The target is peroxisomal multifunctional enzyme type 2 from Myrmicinae, possibly a single domain of it.

Target sequence: FYFAGAYIDLLDIKIGLPRANPCSGKTNLQSDALFTIIDEQVKRNPDEVKKINAIFLYNITVDGKPAAEWTLDLKKGEVHKGKPKSEKADTTLTIDDKDMVEIALGKLNPQLAFMRGKLKINGNIMLIQKLKNFMDTYKAKL

Starting antibody Fv, with heavy chain (HC) and light chain (LC) each numbered sequentially: VH: EVQLQESGAELVRPGTSVKMSCKAAGYTSTFYLIGWVKQRPGHGLEWIGDIEMEEGYVNYNEKFKGKATLTADTSSSTAYMQLSSLTSEDSALYYCARSEGDFFLAYDYWGQGTLVTVSA VL: DIVMTQSPASLSASVGETVTITCRASENINNFLTWYQQKQGKSPQLLVYNANTLAEGVPSRFSGSGSGTQFSLKINSLQPEDFGSYYCQHSSAPPRTFGTGTKLEIK

Predicted starting complex, target first:
């Protein structure tokens, strides 16, 4: 996912939400705001989302431990916290909270993250490539 | 459209080192990998490792750690492989290959190979 | 390391026949599988990526299938230019190992 700094500023992404307390299991993570922004992007682009027509599960970690789950339901065109409600995910991504934020800020290339093992993918790699292409195309349209 | 030009054949003595090059020419994305592959006569393809050309991150096959060293010169779009402490088992054809900066990591362009012959 | 095993190791066939080559991974690699063709004396060439997606310029008589640990490359109606060696490769995790290879010879 490439977010140009100018577009990220327009979407008001803030690094500053308090980090989750690992011992409490709370999910006030920096990546939470990113998924809210992705939900808005998904809703604003229904024709492009329909072309993907897949369900993605993000497993967000902190210090290697599960911290949050987010579903990108690109069949229904919505993003929500937690596991998929009615269907299983077609592809599951596992990534650290800080790495997810760095990808969104353009500081970490997602393909390099995959090559390095920071982004783990279980499922269909073509769907991940389609999702990246969508995010790149949307960013250019903004 | 993309072309990989490998350096010429090498005839070298046991116990020495050799360094070969792979220059990418033509249109390439900023973000790509160069992989290195060994092939001995009558053998299949053996993955040595790959290098990401912008940041220089390397993945090695454990079998080749200490034998092969992968480096890159981003400004000239050239990847290098050095083989050290050469033995007759290192006599082979060595390919470089490009993987585009996508998630598929498939080698879509290949060099013609550098033949290394280790002879006393 | 993920071990990639191809079958058969060699195969003799005539022009016009249909052949199937298999590739087996020692653990789940999802669909992160690529096929290459290497003609005698030439560099390998990309045939199929993502297990079933034909590379640009590859004839439709080639098809890839499979996921998980079992994969196949099918060549319908063999042509003279199809003889050579075929290799699979996974990209699931480093090292990105190749299969053992299949040599396809003219009968």
């Amino acid at each position: 996912f490439y977010f140009a700094g100018a577009y990220i500023d327009l979407l008001d992404i803030k690094i500053g939400l308090p980090r989750a307390n690992p011992c409490s299991g709370k999910t006030n993570l920096q990546s939470d705001a990113l998924f809210t922004i992705i939900d808005e992007q998904v809703k604003r682009n229904p024709d492009e989302v329909k072309k993907i027509n897949a369900i993605f599960l993000y497993n967000i970690t902190v210090d290697g431990k599960p911290a949050a789950e987010w579903t990108l339901d690109l069949k229904k065109g919505e993003v929500h916290k937690g596991k998929p409600k009615s269907e299983k995910a077609d592809t599951t991504l596992t990534i650290d909270d800080k790495d997810m934020v760095e990808i969104a800020l353009g500081k970490l290339n997602p393909q390099l993250a995959f090559m390095r093992g920071k982004l783990k993918i279980n499922g269909n790699i073509m769907l991940i490539q389609k999702l990246k292409n969508f995010m790149d195309t949307y960013k250019a349209k903004l | 459209e993309v072309q990989l030009q490998e350096s010429g054949a090498e005839l070298v003595r046991p116990g020495t080192s050799v360094k070969m090059s792979c220059k990418a020419a033509g249109y390439t994305s900023t973000f790509y990998l160069i992989g290195w592959v060994k092939q001995r006569p009558g053998h299949g393809l053996e993955w040595i490792g790959d290098i990401e050309m912008e940041e220089g991150y390397v993945n090695y096959n454990e079998k080749f750690k200490g034998k092969a060293t992968l480096t890159a010169d981003t400004s000239s779009s050239t990847a290098y492989m050095q083989l050290s402490s050469l033995t007759s088992e290192d006599s082979a054809l060595y390919y470089c290959a490009r993987s585009e900066g996508d998630f598929f990591l498939a080698y879509d362009y290949w060099g013609q190979g550098t033949l290394v012959t280790v002879s006393a | 390391d993920i071990v990639m095993t191809q079958s058969p190791a060699s195969l003799s066939a005539s022009v016009g026949e249909t052949v199937t080559i298999t590739c087996r991974a020692s653990e789940n690699i999802n669909n992160f599988l690529t096929w290459y063709q290497q003609k005698q004396g030439k560099s390998p060439q990309l045939l199929v990526y993502n297990a079933n997606t034909l590379a640009e310029g590859v004839p439709s008589r080639f098809s890839g299938s499979g996921s998980g640990t079992q994969f196949s490359l099918k060549i319908n109606s063999l042509q003279p230019e199809d003889f050579g060696s075929y290799y699979c490769q996974h990209s699931s995790a480093p090292p990105r190992t190749f299969g053992t290879g299949t040599k396809l010879e003219i009968k």

All structures and binding outcomes here are computed, and none has been measured.

LC N30->D is expected to weaken binding sharply relative to the starting design, which is the first baseline. In CDR-L1, the asparagine rests against target N122 and G123 and hydrogen bonds to the G123 backbone. Aspartate keeps the shape but replaces a hydrogen bond donor with a negative charge, which may be poorly accommodated in this pose. The design has no reliable placement on the target, so that explanation cannot be checked, and the baseline stands.

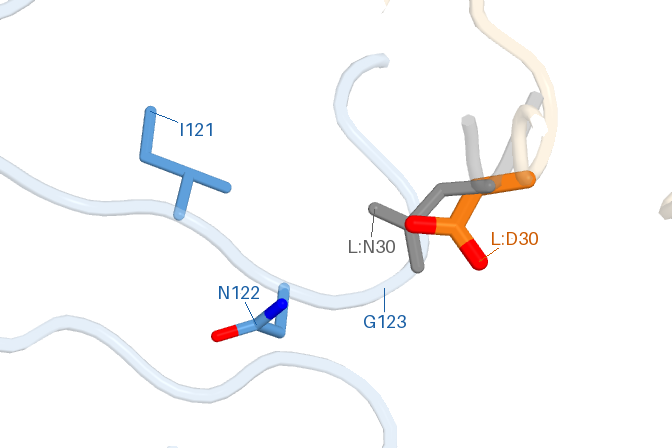
LC N30->D near target I121, N122 and G123, with the old side chain in gray, the new one in orange and target residues in blue. Throughout, dashed lines are the polar contacts of just the one model drawn; a bond that most other predictions lack is treated as absent in the text.

If HC S29->F, HC F104->Y and LC F32->R are introduced, the predicted verdict for binding is severe impairment. In the baseline, HC S29 in CDR-H1 makes no lasting contact, HC F104 in CDR-H3 leans on target Q129, and LC F32 in CDR-L1 covers target F114, I121 and I125. Putting a charged arginine on that hydrophobic patch is a plausible cause. However, no dependable pose emerges and the mutations come together, so none can be singled out. All are dropped.

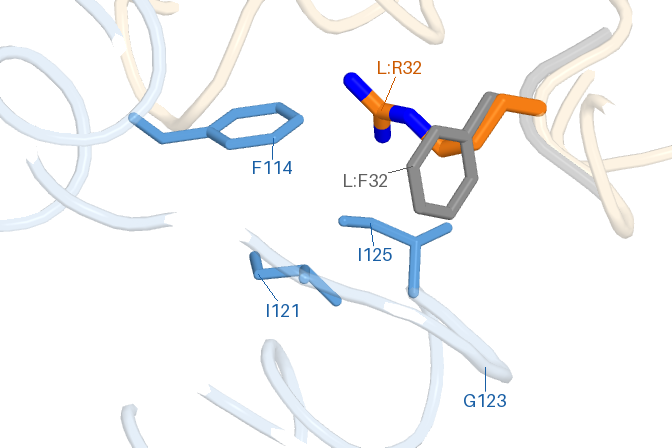
LC F32->R, with the variant laid onto the earlier design's pose, beside target F114, I121, G123 and I125.

Consider HC D50->V, HC N59->M and HC G101->N, which together tend to worsen predicted binding greatly. HC D50 and HC N59, both in CDR-H2, only graze target M115, while HC G101 in CDR-H3 makes a backbone hydrogen bond to target Q111. Nonpolar side chains might seem to suit a methionine, but the model cannot place this design with confidence. Glycine allows backbone angles that most residues resist, so its loss may distort the loop, though the CDR-H2 mutations could equally be responsible. The baseline is kept.

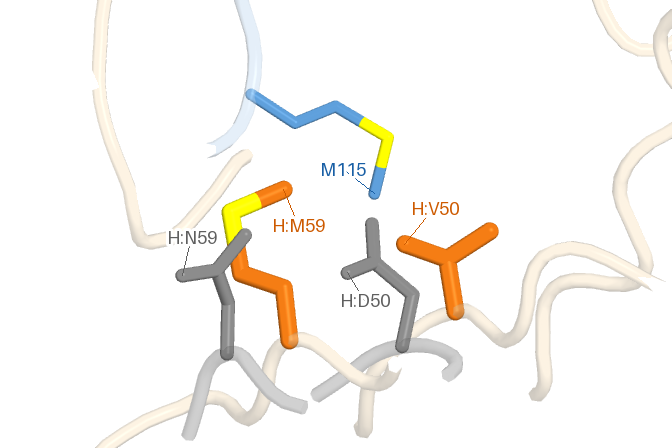
HC N59->M and HC D50->V beside target M115.

HC D102->Q, HC F103->Y and LC N31->G are expected to weaken binding greatly. In the baseline, HC D102 brushes target Q111 and Q129, and LC N31 brushes target G123, N124 and I125. HC F103 in CDR-H3 is far more engaged, sitting among target P110, Q111, F114, I121, I125 and I128. A tyrosine hydroxyl may find neither room nor a partner in this largely nonpolar pocket. That remains an inference, since the design has no trustworthy pose and the other mutations may contribute. Nothing carries forward.

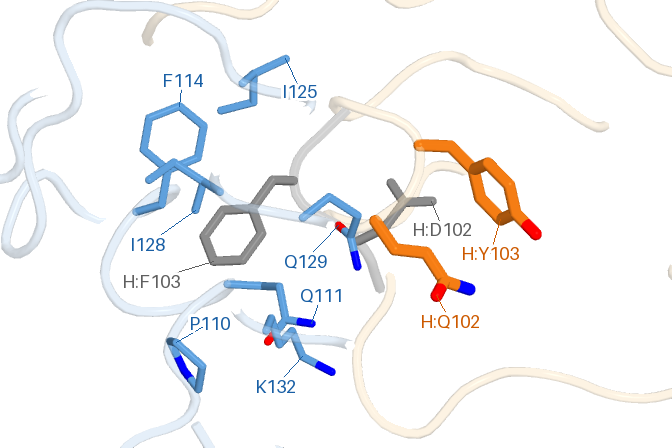
HC F103->Y and HC D102->Q, with the variant laid onto the earlier design's pose, among target P110, Q111, F114, I125, I128, Q129 and K132.

If HC Y57->W is introduced, the modelled verdict for binding is impairment. The CDR-H2 tyrosine lies against target M115 and R116, whereas tryptophan lies against target L112 and R116. Elsewhere, LC N30 loses its hydrogen bond to the target G123 backbone. The larger ring may nudge the whole Fv, trading contacts instead of adding them. The baseline keeps its tyrosine.

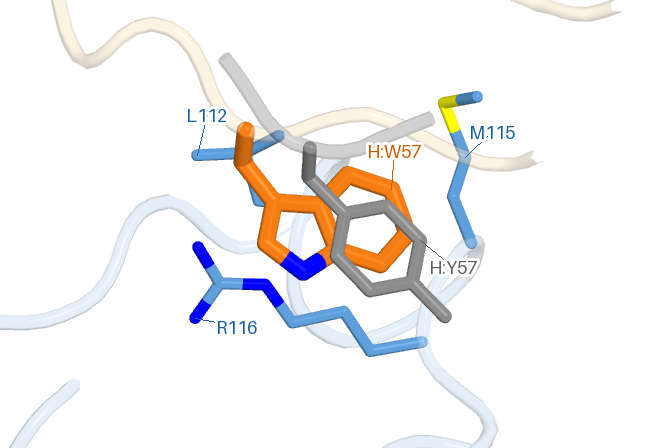
HC Y57->W beside target L112, M115 and R116.

Consider LC N30->R, which tends to worsen computed binding severely. It replaces the compact amide that meets target N122 and the G123 backbone with a long, positively charged side chain, and no convincing pose remains. Both charges have now fared poorly here on the starting design, which suggests that its pose depends on the asparagine's particular fit. The mutation is discarded.

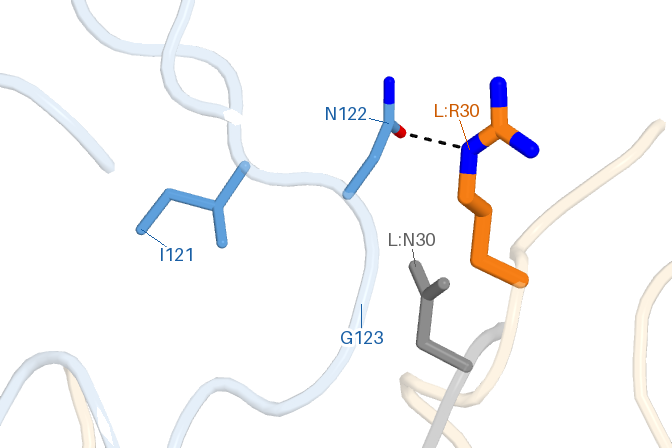
LC N30->R near target I121, N122 and G123.

HC N59->S, HC A106->K and LC A93->S are expected to improve binding. Serine at HC 59 only skims target M115, as asparagine did. Neither HC 106 in CDR-H3 nor LC 93 in CDR-L3 has a steady target contact before or after. These contacts do not explain the gain, which may come from changes in loop shape and cannot be assigned to any one mutation. This design becomes the baseline.

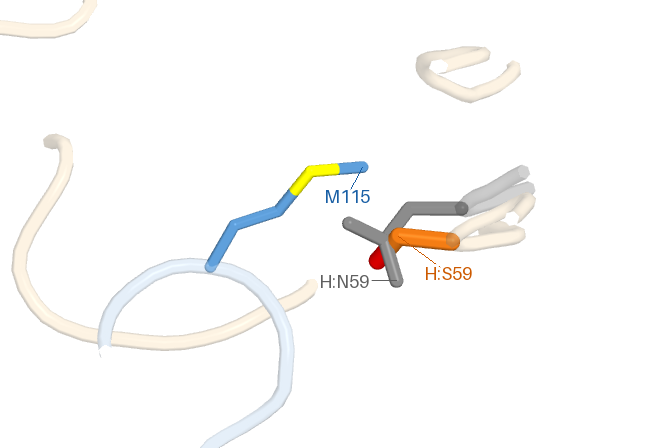
HC N59->S beside target M115.

If HC D102->A, HC L105->I and LC F32->H are introduced, the predicted verdict for binding is impairment. Alanine at HC 102 settles against target Q111, and isoleucine at HC 105 reaches target M115 as well as the F114 that leucine touched. Histidine at LC 32 stays on target F114 and I121 and hydrogen bonds to the I121 backbone, but gives up I125.

Other contacts shift too. HC E52 reaches target M115, LC P94 reaches target R116, and LC S92 hydrogen bonds to target K120. Meanwhile HC F31 leaves target N109, HC G101 loses its backbone hydrogen bond to target Q111, and HC F103 leaves target I125. With both LC 32 and HC 103 off I125, the lost hydrophobic burial may outweigh the new polar contacts. The baseline is unchanged.

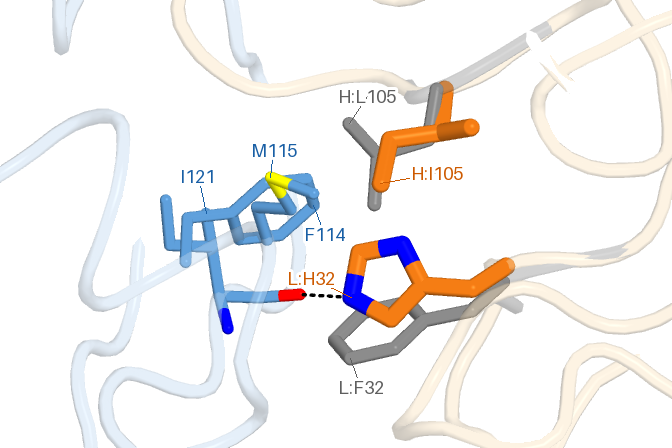
LC F32->H and HC L105->I, with the old binder laid onto the new pose, beside target F114, M115 and I121.

Consider HC S59->A, which tends to improve predicted binding. Serine only grazes target M115, while alanine sits firmly against it. LC P94 also gains contact with target G117, although HC Y57 leaves M115 and HC F103 loses a backbone hydrogen bond to target Q129. A methyl group probably suits the methionine better because it can come close without burying a hydroxyl. Alanine is carried into the new baseline.

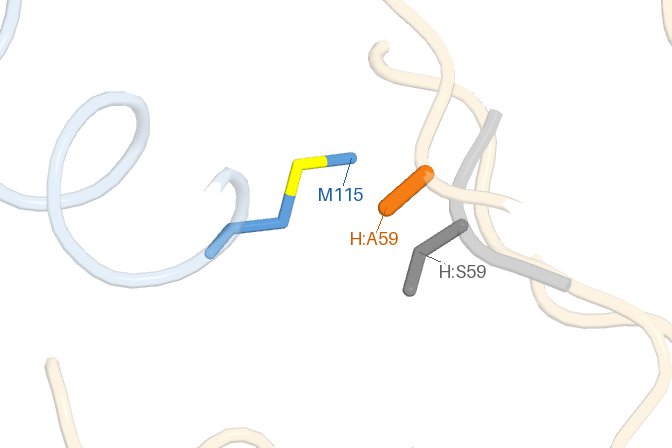
HC S59->A beside target M115.

HC A59->N, LC T53->N and LC S93->A are expected to weaken binding. The first and last restore starting residues. Asparagine at HC 59 swaps alanine's nonpolar contact with target M115 for a hydrogen bond to its backbone, and HC F103 regains its backbone bond to target Q129. LC 53 in CDR-L2 goes from no lasting contact to a light touch on target M126, and LC 93 still has no steady partner. The result fits a preference for small and nonpolar at HC 59, though it does not isolate that position. The baseline holds.

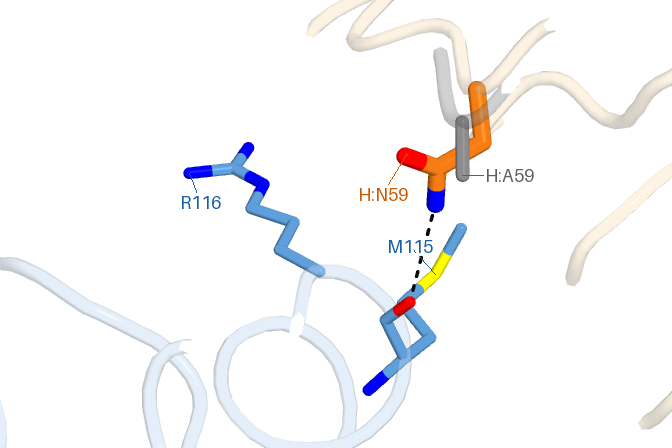
HC A59->N beside target M115 and R116.

If LC N30->D is introduced on the present baseline, the computed verdict for binding is improvement. Here the asparagine hydrogen bonds to the backbone of target I121 and G123 and touches N122. Aspartate gives up the I121 bond, keeps the G123 bond, adds one to N122, and nestles against both N122 and G123.

The same mutation was predicted to be very damaging on the starting design, which differs from this baseline only at HC 59, HC 106 and LC 93. Those changes may position the Fv so that the carboxylate finds partners, although the contacts do not show how. The aspartate joins the baseline.

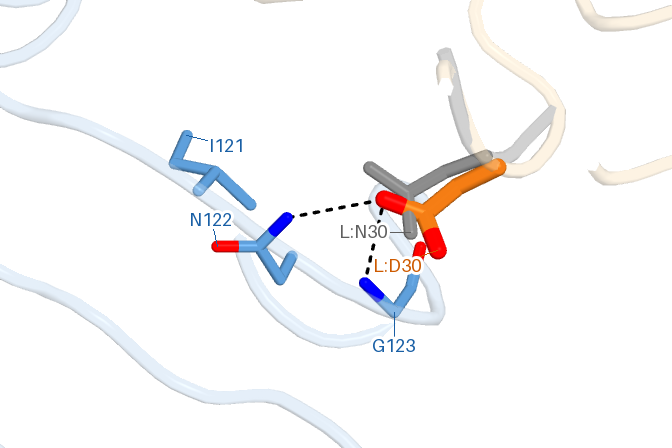
LC N30->D near target I121, N122 and G123.

Consider LC D30->G, which tends to worsen modelled binding greatly. The aspartate's hydrogen bonds to target N122 and G123 disappear, and glycine makes only glancing contact with them. LC N31 picks up a hydrogen bond to the target I125 backbone, but HC D50 and HC L105 both lose target M115. A short polar side chain at LC 30 seems to anchor this edge of the interface and help seat the heavy chain. Aspartate stays.

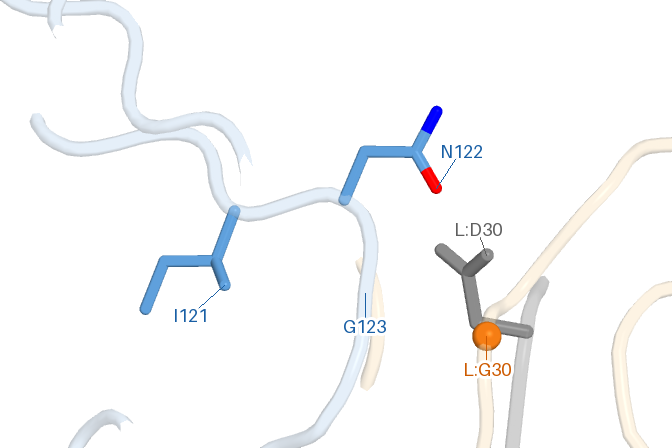
LC D30->G near target I121, N122 and G123.

HC Y57->P is expected to leave binding about as it is. In this baseline the tyrosine contacts target L112 and R116, and proline keeps only L112. Read alongside the tryptophan design, this suggests that the R116 contact contributes little and that aromatic bulk is not what this position needs. With no clear gain, the baseline retains tyrosine.

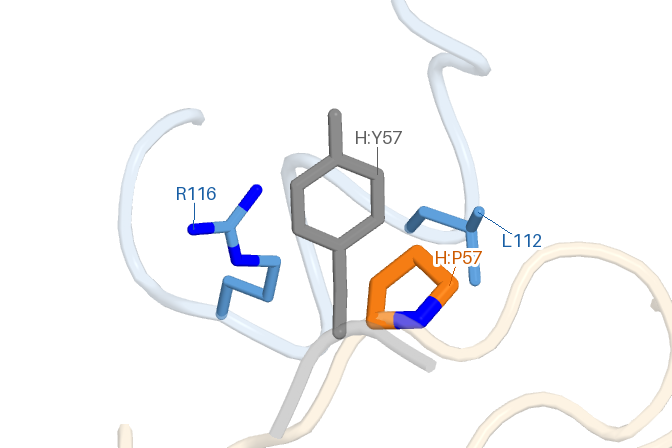
HC Y57->P beside target L112 and R116.

If LC P94->T is introduced, the predicted verdict for binding is impairment. The CDR-L3 proline fits against target G117, whereas threonine merely brushes target M115. HC Y57 regains M115, and HC F103 adds contact with target L119 and a backbone hydrogen bond to target Q129. However, HC D50 and HC L105 both come away from M115, as they did with glycine at LC 30. Proline's rigidity may hold the loop in a shape that supports this packing, and it stays in the baseline.

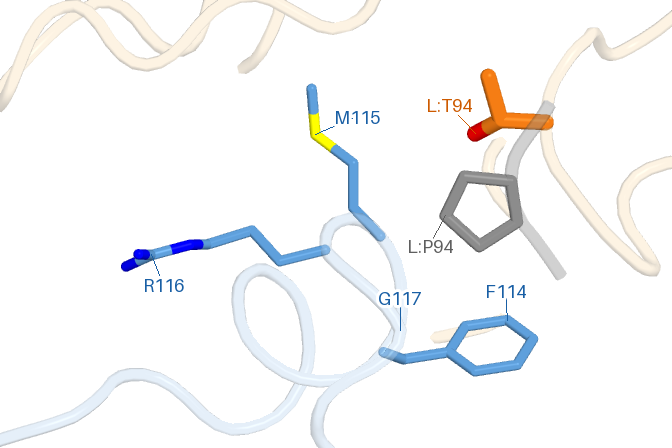
LC P94->T beside target F114, M115, R116 and G117.

Consider HC A59->P, HC F103->P and LC F32->M, which together tend to worsen predicted binding severely. They replace the alanine on target M115 and both phenylalanines on target F114, I121 and I125. HC F103 also reaches target P110, Q111, I128 and K132 in this baseline, a space that proline is too small to fill, and either new proline could strain the backbone. The design has no reliable pose, so the causes cannot be separated. It is set aside.

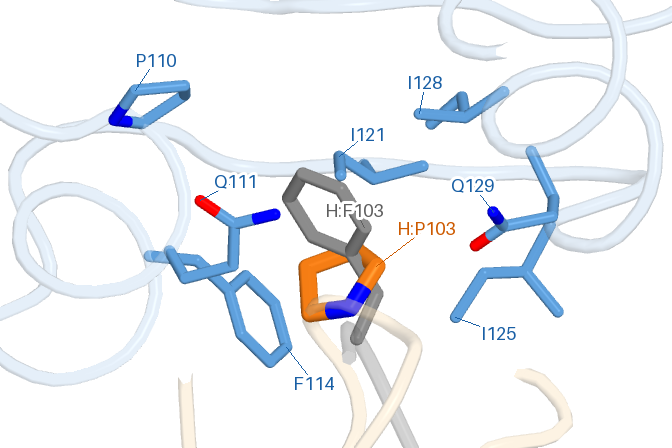
HC F103->P among target P110, Q111, F114, I121, I125, I128 and Q129.

The best design overall is the standing baseline, which carries HC N59->A, HC A106->K, LC N30->D and LC A93->S. It has a confidently modelled interface and is predicted to bind far better than the start.

Final sequence: VH: EVQLQESGAELVRPGTSVKMSCKAAGYTSTFYLIGWVKQRPGHGLEWIGDIEMEEGYVAYNEKFKGKATLTADTSSSTAYMQLSSLTSEDSALYYCARSEGDFFLKYDYWGQGTLVTVSA VL: DIVMTQSPASLSASVGETVTITCRASENIDNFLTWYQQKQGKSPQLLVYNANTLAEGVPSRFSGSGSGTQFSLKINSLQPEDFGSYYCQHSSSPPRTFGTGTKLEIK

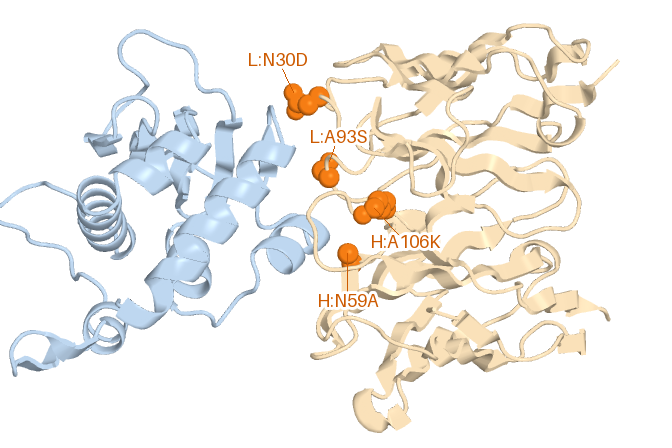
The final complex, with the target in pale blue, the binder in pale orange and side chains that differ from the start as orange spheres.

The predictions favor a binder that covers the hydrophobic patch of target F114, I121 and I125 with phenylalanines at HC 103 and LC 32. Every design that replaces either fares worse, although always with other mutations present. Around target M115, they favor a small nonpolar residue at HC 59, with HC L33, HC D50 and HC L105 close by and LC P94 against target G117. HC F31, HC E52 and HC Y57 cover target L112, and the CDR-H3 backbone hydrogen bonds to target Q111. At target N122 and G123, LC 30 needs a short hydrogen bonding side chain, with aspartate favored only on the background containing HC A59, HC K106 and LC S93.

The predictions argue against glycine at LC 30, threonine at LC 94 and tryptophan at HC 57, and against arginine at LC 30 on the starting design. They also caution against trading hydrophobic packing for extra hydrogen bonds, and against assuming that a mutation's effect carries over from one baseline to another.